Designing a minibinder against a bacterial GntR family regulator

The target is a bacterial transcriptional regulator of the GntR family.

Target sequence: MDFKDNRPIYLQIAALVCARIVEGEWQERIPSVRDLGSELGVNPNTCMRSYEYLTREDIIVIKRGIGYFVAEGAREKIVAMQRREFIEDTLPDIFAQMRSLGITIEELIKFYHVS

Starting binder: PSKEEIAEKLIEKIIEFLEENEEESDEDKENIATVLIFFVIYLMAEEFSDDEEEIDEELDIMMYRINELSEEVKEKLFDFMDKLNDVFEELLSQ

This is the structural model for those sequences.
Amino acid sequence: MDFKDNRPIYLQIAALVCARIVEGEWQERIPSVRDLGSELGVNPNTCMRSYEYLTREDIIVIKRGIGYFVAEGAREKIVAMQRREFIEDTLPDIFAQMRSLGITIEELIKFYHVS
Amino acid sequence: PSKEEIAEKLIEKIIEFLEENEEESDEDKENIATVLIFFVIYLMAEEFSDDEEEIDEELDIMMYRINELSEEVKEKLFDFMDKLNDVFEELLSQ
């Protein structure tokens, strides 16, 4: 979280929650705001703001008196968002570096198949 | 400052904020007040109470009340909660 990210901290926490959902660490139930705040060393206000954002985006839902849960279809939505970000932001930077270093597409294909 | 004095100063800030938002609907004002009172209870419990106090239900109630607010009010509320936490930390450092 100390990367030179200009996003508010609550959006960085939201991205972390999304990653844990996609990776399968949290399949149904997710931690309470208090538990996550303690884990990350942030005040609960920041985590509440993150969870409000995720609720508004339909990534998580709160069940009154029970806790927070992964929303229906959340993993597919997260993966689609992350795929779009990778193609639109990450790949152009990688291709620019490849051109600077003289790495060809044919070389990239070979690396992809052996990795 | 004593914990009673800290609580009084935090409540004073909440009253000022509620006065600045007097134009909001009665429902929104009630939700805002509930969230802020529970937030002060949380801050005080985390600092001054042993781990025998359970506050997870209060935090969940806060989230329900926050979700009832308009986006503009939510943003103002979260910004104020950050300021309130800063005031709390400053008072603790004295």
């Amino acid at each position: 979280m100390d990367f030179k990210d200009n996003r508010p901290i609550y959006l960085q926490i939201a991205a972390l929650v999304c990653a844990r959902i996609v990776e399968g660490e949290w399949q149904e139930r997710i931690p309470s705001v208090r538990d996550l705040g303690s884990e990350l060393g942030v005040n609960p206000n920041t985590c509440m703001r993150s969870y409000e954002y995720l609720t508004r985006e339909d990534i998580i839902v709160i069940k009154r008196g029970i806790g927070y849960f992964v929303a229906e279809g959340a993993r597919e939505k997260i993966v689609a968002m992350q795929r779009r970000e990778f193609i639109e932001d990450t790949l152009p930077d990688i291709f620019a570096q490849m051109r600077s270093l003289g790495i060809t597409i044919e070389e990239l294909i070979k690396f992809y198949h052996v990795s | 400052p004593s914990k009673e004095e800290i609580a009084e100063k935090l409540i004073e800030k909440i009253i000022e904020f509620l006065e600045e938002n007097e134009e909001e609907s009665d429902e929104d004002k009630e939700n805002i007040a509930t969230v802020l009172i529970f937030f002060v209870i949380y801050l005080m419990a985390e600092e001054f109470s042993d781990d025998e106090e359970e506050i997870d239900e209060e935090l969940d109630i806060m989230m329900y009340r926050i979700n009832e607010l308009s986006e503009e009010v939510k943003e103002k509320l979260f910004d104020f909660m950050d300021k309130l936490n800063d005031v709390f930390e400053e008072l603790l450092s004295q």

All structures and effects on binding described here are computational predictions, and none was measured.

Trial 1 replaced E to L at position 46 in the binder's second helix and D to E at position 56 in its third. Predicted binding was essentially unchanged, and the starting design remained the parent sequence. L46 traded a salt bridge with target R34 for packing against target P44, while the binder's E52 paired with R34, perhaps compensating. E56 hydrogen-bonded to target S32 but still lay near the like-charged target D35.

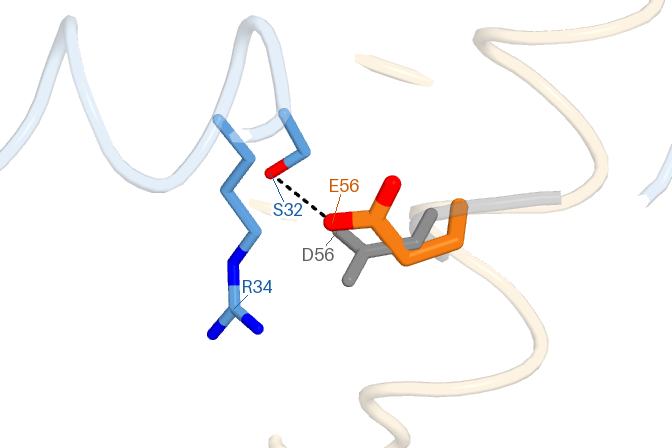
D to E at position 56 beside target S32 and R34, with the old side chain gray, the new one orange and target residues blue. Throughout, dashed lines are the polar contacts of just the one model drawn; the description keeps to bonds found in a majority of the models.

Trial 2 made two replacements in the second helix, Y to R at position 42 and E to M at position 46. The modelled interface deteriorated sharply, and both were discarded. Y42 had rested on target P44 and E46 had paired with target R34, but the variant could not be placed reliably. Adding positive charge while removing an acid near R34 may have been unfavorable.

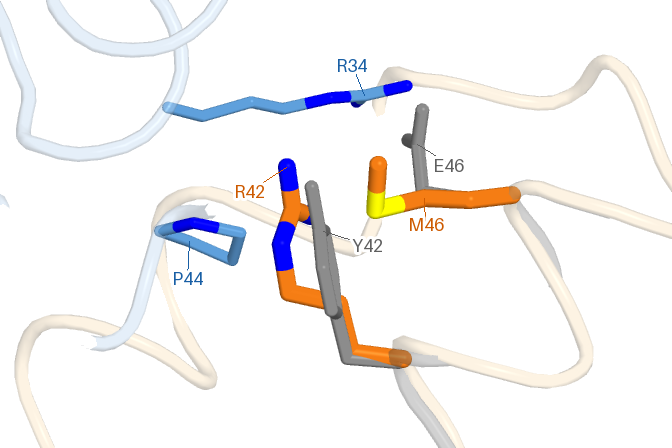
Y to R at position 42 and E to M at position 46, overlaid on the earlier pose near target R34 and P44.

Trial 3 changed the fourth helix, with E to K at position 75 and M to L at position 81. Predicted binding stayed about level, so the parent sequence stood. K75 gave up a salt bridge and only grazed target R49, while leucine lay against target N45 as methionine had. That bridge appeared dispensable, possibly because the binder's D79 and D82 also paired with R49.

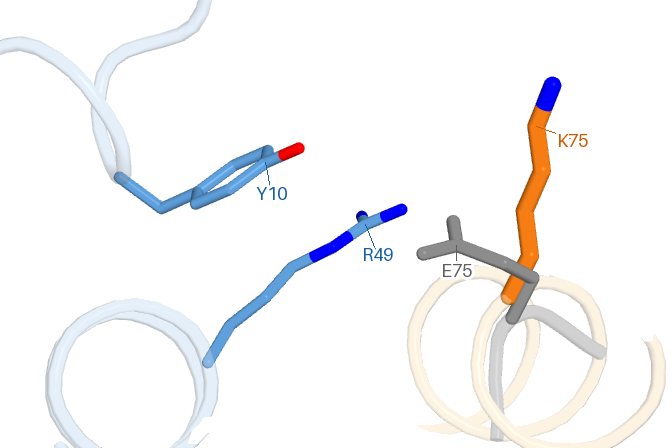
E to K at position 75, with target Y10 and R49.

Trial 4 introduced F to Y at position 39 in the second helix and D to N at position 60 in the third. This was a far better predicted binder and became the parent sequence. Y39 kept the ring's contact with target N45 and added a hydrogen bond. D60 had only brushed target I62 and Y68, whereas N60 hydrogen-bonded to the target backbone at K63, G65 and G67 and nestled against G65 and Y68. Unlike aspartate, asparagine can donate hydrogen bonds as well as accept them, which probably suited this turn between strands. The trial did not separate the two contributions.

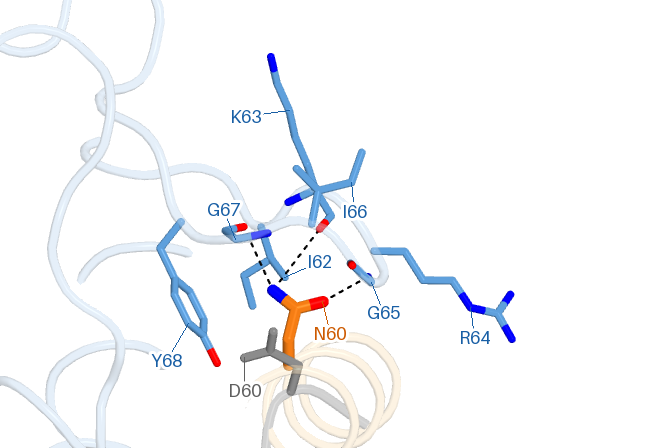
D to N at position 60, beside target residues I62 through Y68.

Trial 5 combined E to Y at position 57 in the third helix with M to L at position 81. The pair was predicted to improve binding and was carried forward. E57 had hardly reached target G65, but tyrosine lay against it, plausibly because glycine leaves the backbone open to a flat ring. L81 made less contact with target M48 than methionine had. The contacts pointed to Y57, although it was not tested alone.

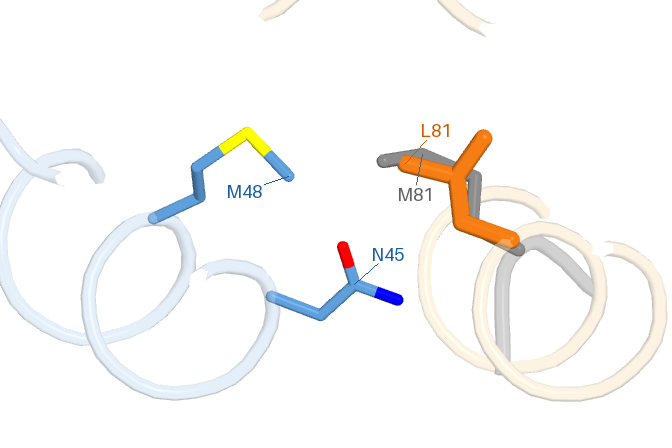
M to L at position 81, with target N45 and M48.

Trial 6 tried N to A at position 31 in the second helix and N to D at position 60. Predicted binding was reduced, and neither was kept. Position 31 had no lasting target contact in either form. D60 leaned on target I62 without the backbone hydrogen bonds of asparagine, and the binder's Y57 left target G65. This supported the inference that the amide anchored the turn.

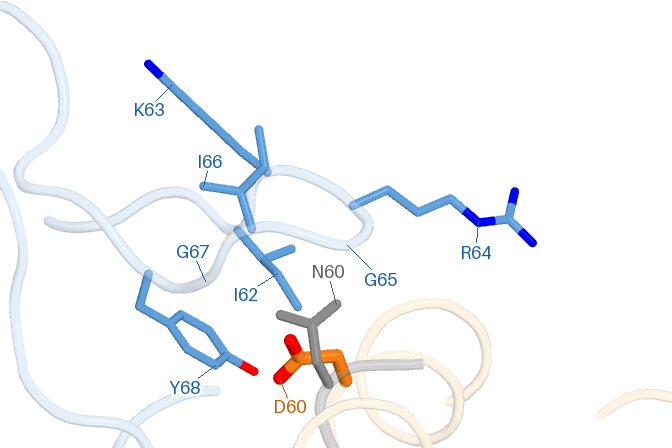
N to D at position 60, beside target residues I62 through Y68.

Trial 7 paired F to L at position 38 in the second helix with E to Q at position 71 in the fourth. The modelled interface improved, giving a new parent sequence. Neither residue at 38 touched the target consistently. E71 had formed a salt bridge with target R56 but also sat near the acidic target E52. Neutral Q71 lay against R56 and hydrogen-bonded to it, presumably keeping a useful contact without the repulsion. An indirect contribution from L38 remained possible.

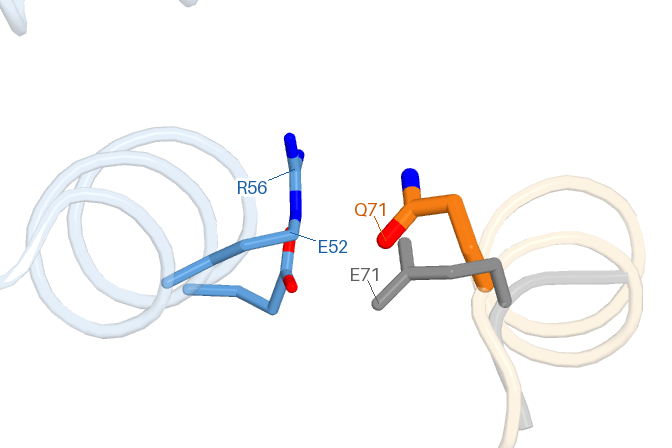
E to Q at position 71, with target E52 and R56.

Trial 8 brought V to A at position 35 in the second helix and N to L at position 67 in the third. Predicted binding hardly moved, and both were dropped. Position 35 stayed clear of the target. L67 retained contact with target T55 and added target I62, but the binder's L59 and M63 lost contact with target R34 and Y68, respectively, which may have offset any gain.

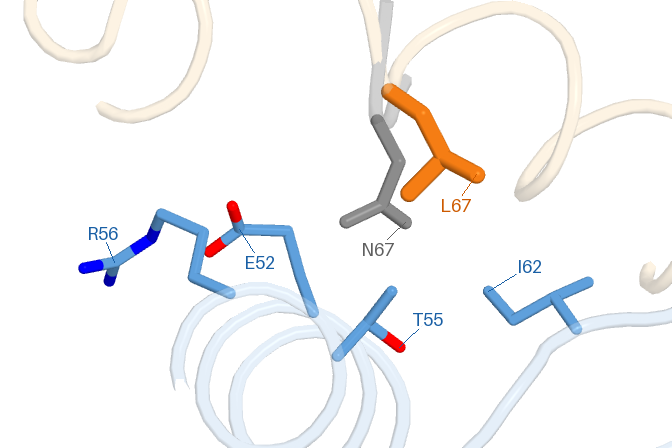
N to L at position 67, with target E52, T55, R56 and I62.

Trial 9 made the replacements N to D at position 60 and Q to E at position 71. They were expected to hurt badly and were rejected. D60 again lost the hydrogen bonds to the target backbone, and the binder's Y57 and I61 came away from target G65 and R64. E71 regained its salt bridge with target R56 along with its proximity to target E52. Both sites seemed to prefer amides, though their shares of the loss were unresolved.

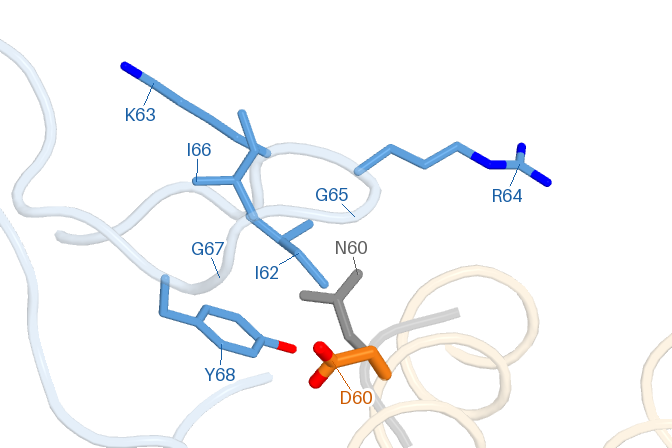
N to D at position 60, near the target segment from I62 to Y68.

Trial 10 tested N to L at position 67 with N to H at position 85 in the fourth helix. Predicted binding was about the same, leaving the parent sequence in place. L67 again reached target T55 and I62, while the binder's Y64 lost I62. H85 touched and hydrogen-bonded to target N43, which asparagine had only skimmed. Added contacts did not guarantee a better prediction.

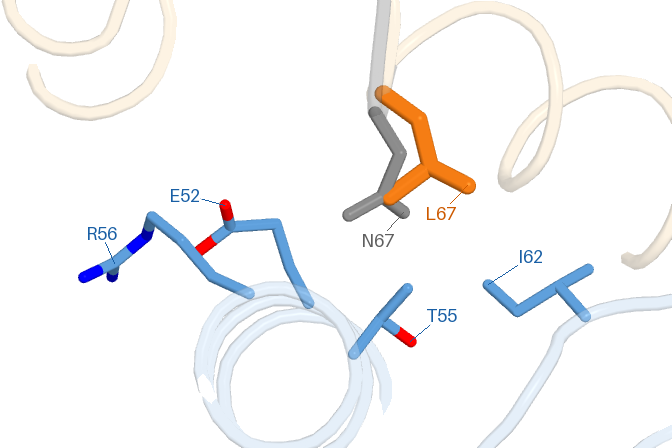
N to L at position 67, near target T55 and I62, with E52 and R56 also drawn.

Trial 11 involved M to W at position 62 in the third helix and F to M at position 78 in the fourth. The result was a much poorer predicted binder and was set aside. M62 and F78 had both pressed on target M48, with F78 also covering target R49 and E52. No dependable binding pose emerged. Tryptophan may have crowded this patch, or methionine may have failed to substitute for the broad ring.

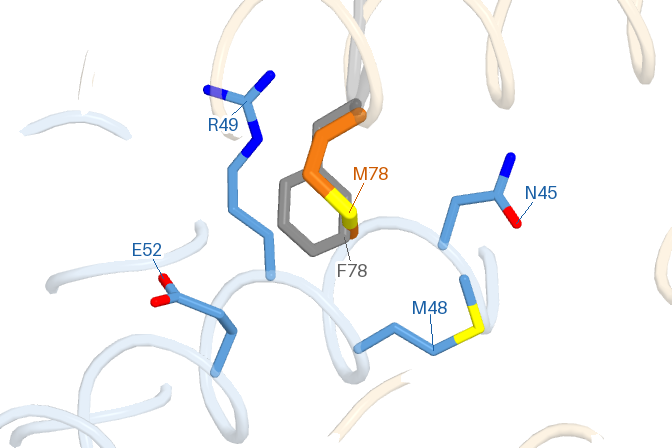
F to M at position 78, overlaid on the earlier pose with target N45, M48, R49 and E52.

Trial 12 used E to I at position 46 and, in the third helix, Y to E at position 64. Predicted binding fell steeply, so neither was retained. I46 lost the salt bridge with target R34. E64 still touched target I62 but no longer lay along target R64, despite its opposite charge. Hydrogen bonds from the binder's Y39 to target N45 and from N60 to target K63 also vanished. Because trial 1 had tolerated losing E46, removal of the tyrosine ring was the likelier cause.

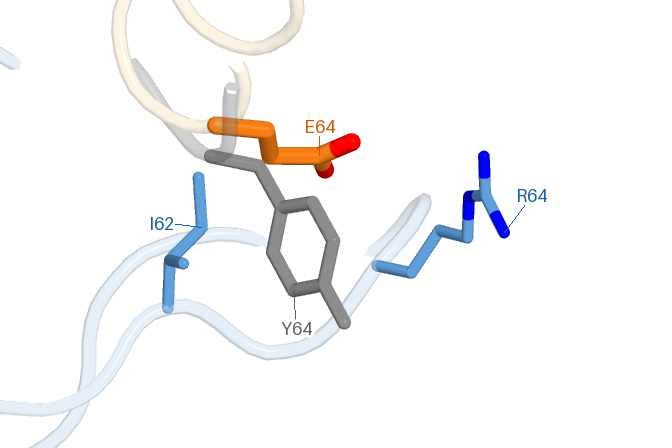
Y to E at position 64, with target I62 and R64.

Trial 13 put in L to Q at position 59 in the third helix and F to E at position 78. The modelled interface deteriorated severely, and the parent sequence was kept. L59 had lain against target V33 and R34, and F78 across target M48, R49 and E52. The variant's placement was too uncertain to read, but turning two hydrophobic contacts polar plausibly undermined the center of the interface.

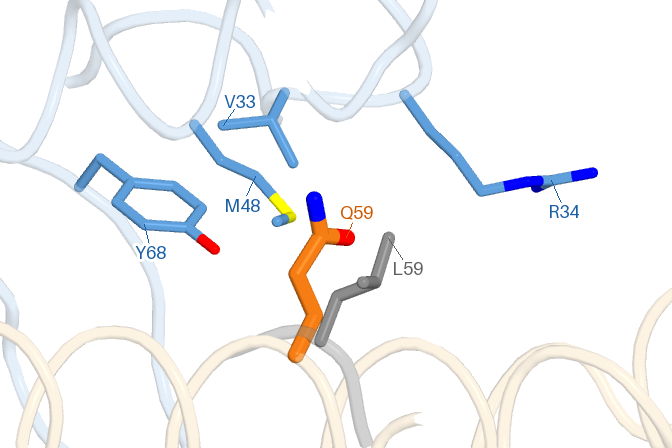
L to Q at position 59, overlaid on the earlier pose with target V33, R34, M48 and Y68.

Trial 14 altered the fourth helix with L to T at position 81 and N to L at position 85. Predicted binding was effectively unchanged, and the pair was not adopted. T81 preserved a backbone hydrogen bond with target N45, a kind of contact that need not depend on the side chain. L85, like asparagine, made only glancing contact with target N43 and N45.

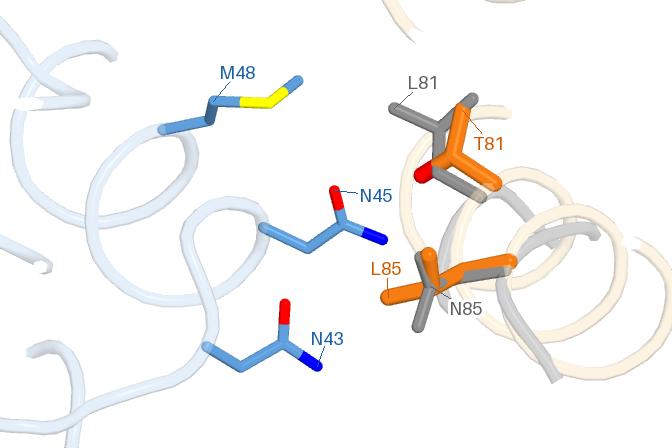
L to T at position 81 and N to L at position 85, with target N43, N45 and M48.

Trial 15 made F to L at position 78 and N to D at position 85. These were predicted to impair binding and were not kept. L78 stayed on target R49, with a backbone hydrogen bond, but no longer reached target M48 or E52, and the binder's E75 lost its salt bridge with R49. D85 gained a hydrogen bond to target N45. Leucine was probably too small to cover what the ring had.

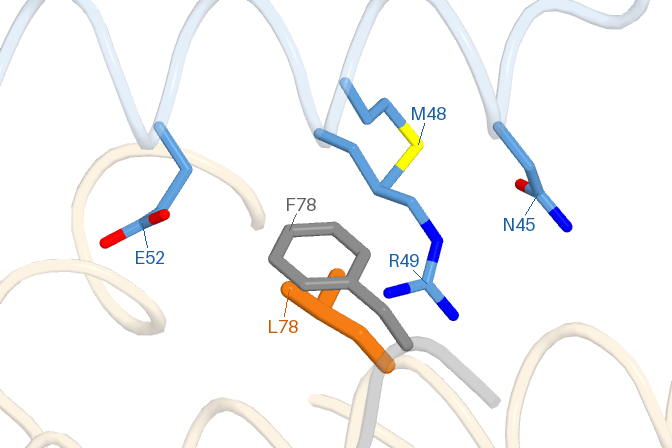
F to L at position 78, with target N45, M48, R49 and E52.

Trial 16 changed the third helix, with M to Y at position 63 and N to F at position 67. It gave a poorer predicted binder, which was discarded. M63 had fitted among target M48, Y51, E52, I62 and Y68. Y63 instead contacted target V33 and M48 and hydrogen-bonded to target N45, while F67 spread from target T55 onto M48, E52 and I62. The binder's M62 lost M48, suggesting that the rings rearranged a site better suited to flexible methionine.

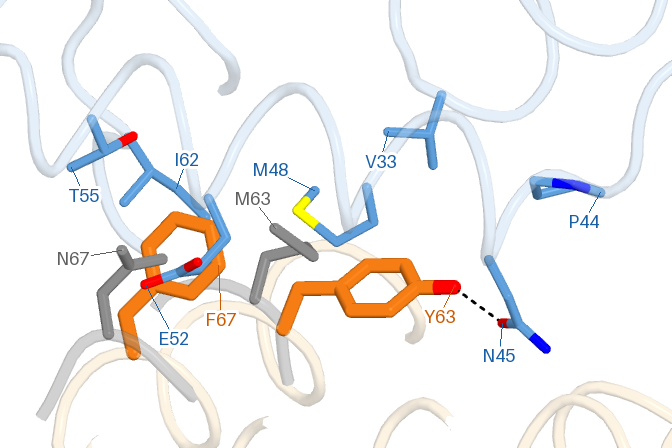
M to Y at position 63 and N to F at position 67, with target V33, N45, M48, E52, T55 and I62 among the residues drawn.

Trial 17 placed Q to L at position 71 and L to K at position 81. The combination was expected to hurt and was rejected. L71 still lay against target R56, but its side chain could not hydrogen-bond. K81 touched and hydrogen-bonded to target N45, while the binder's Y39 lost its packing there and N60 lost its bond to target G67. Either replacement could have been responsible.

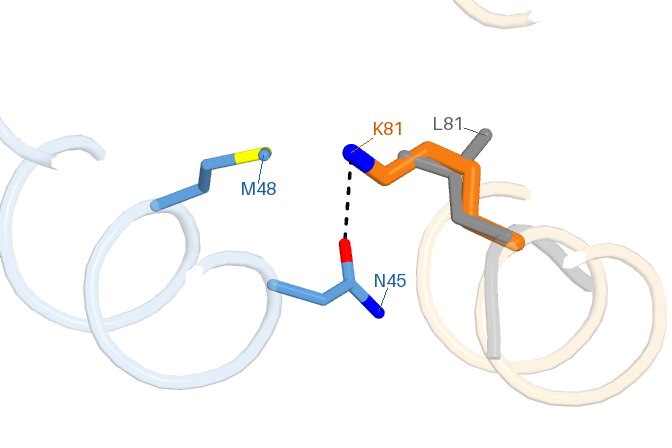
L to K at position 81, with target N45 and M48.

The best design overall came from trial 7 and was a far better predicted binder than the start, with a confidently modelled interface. It carried F to L at position 38, F to Y at 39, E to Y at 57, D to N at 60, E to Q at 71 and M to L at 81.

Final binder: PSKEEIAEKLIEKIIEFLEENEEESDEDKENIATVLILYVIYLMAEEFSDDEEEIDYELNIMMYRINELSQEVKEKLFDFLDKLNDVFEELLSQ

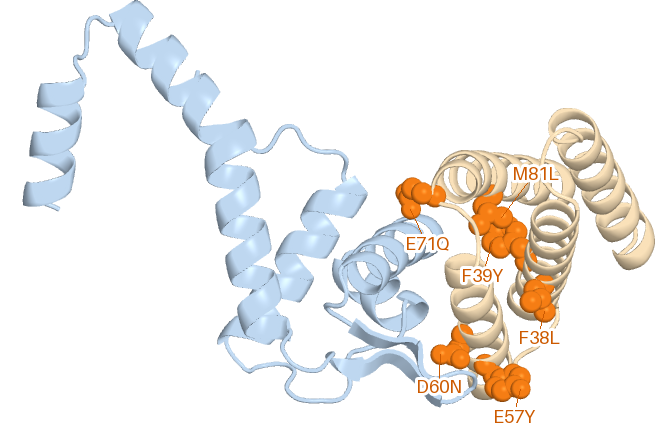
The final complex, with the target pale blue, the binder pale orange and side chains that differ from the start as orange spheres.

For this target, the predictions favor a hydrophobic center on the binder: L59 against target V33 and R34, M62 and M63 around target M48, and a broad ring at 78 across target M48, R49 and E52. They favor asparagine at binder position 60 to engage the backbone of the target's turn, flanked by tyrosines at 57 and 64. Tyrosine at 39 appears to suit target N45, and glutamine at 71 suits target R56 with E52 nearby. Acidic binder residues complement target R34 and R49, though individual salt bridges seemed expendable, and positions 67, 81 and 85 tolerated some variation.

The predictions argue against acids at binder positions 60, 64 and 71, arginine at 42, polar or smaller replacements at 59 and 78, and bulky rings at 62 and 63. Since replacements were always tested in pairs, each of these preferences remains an inference.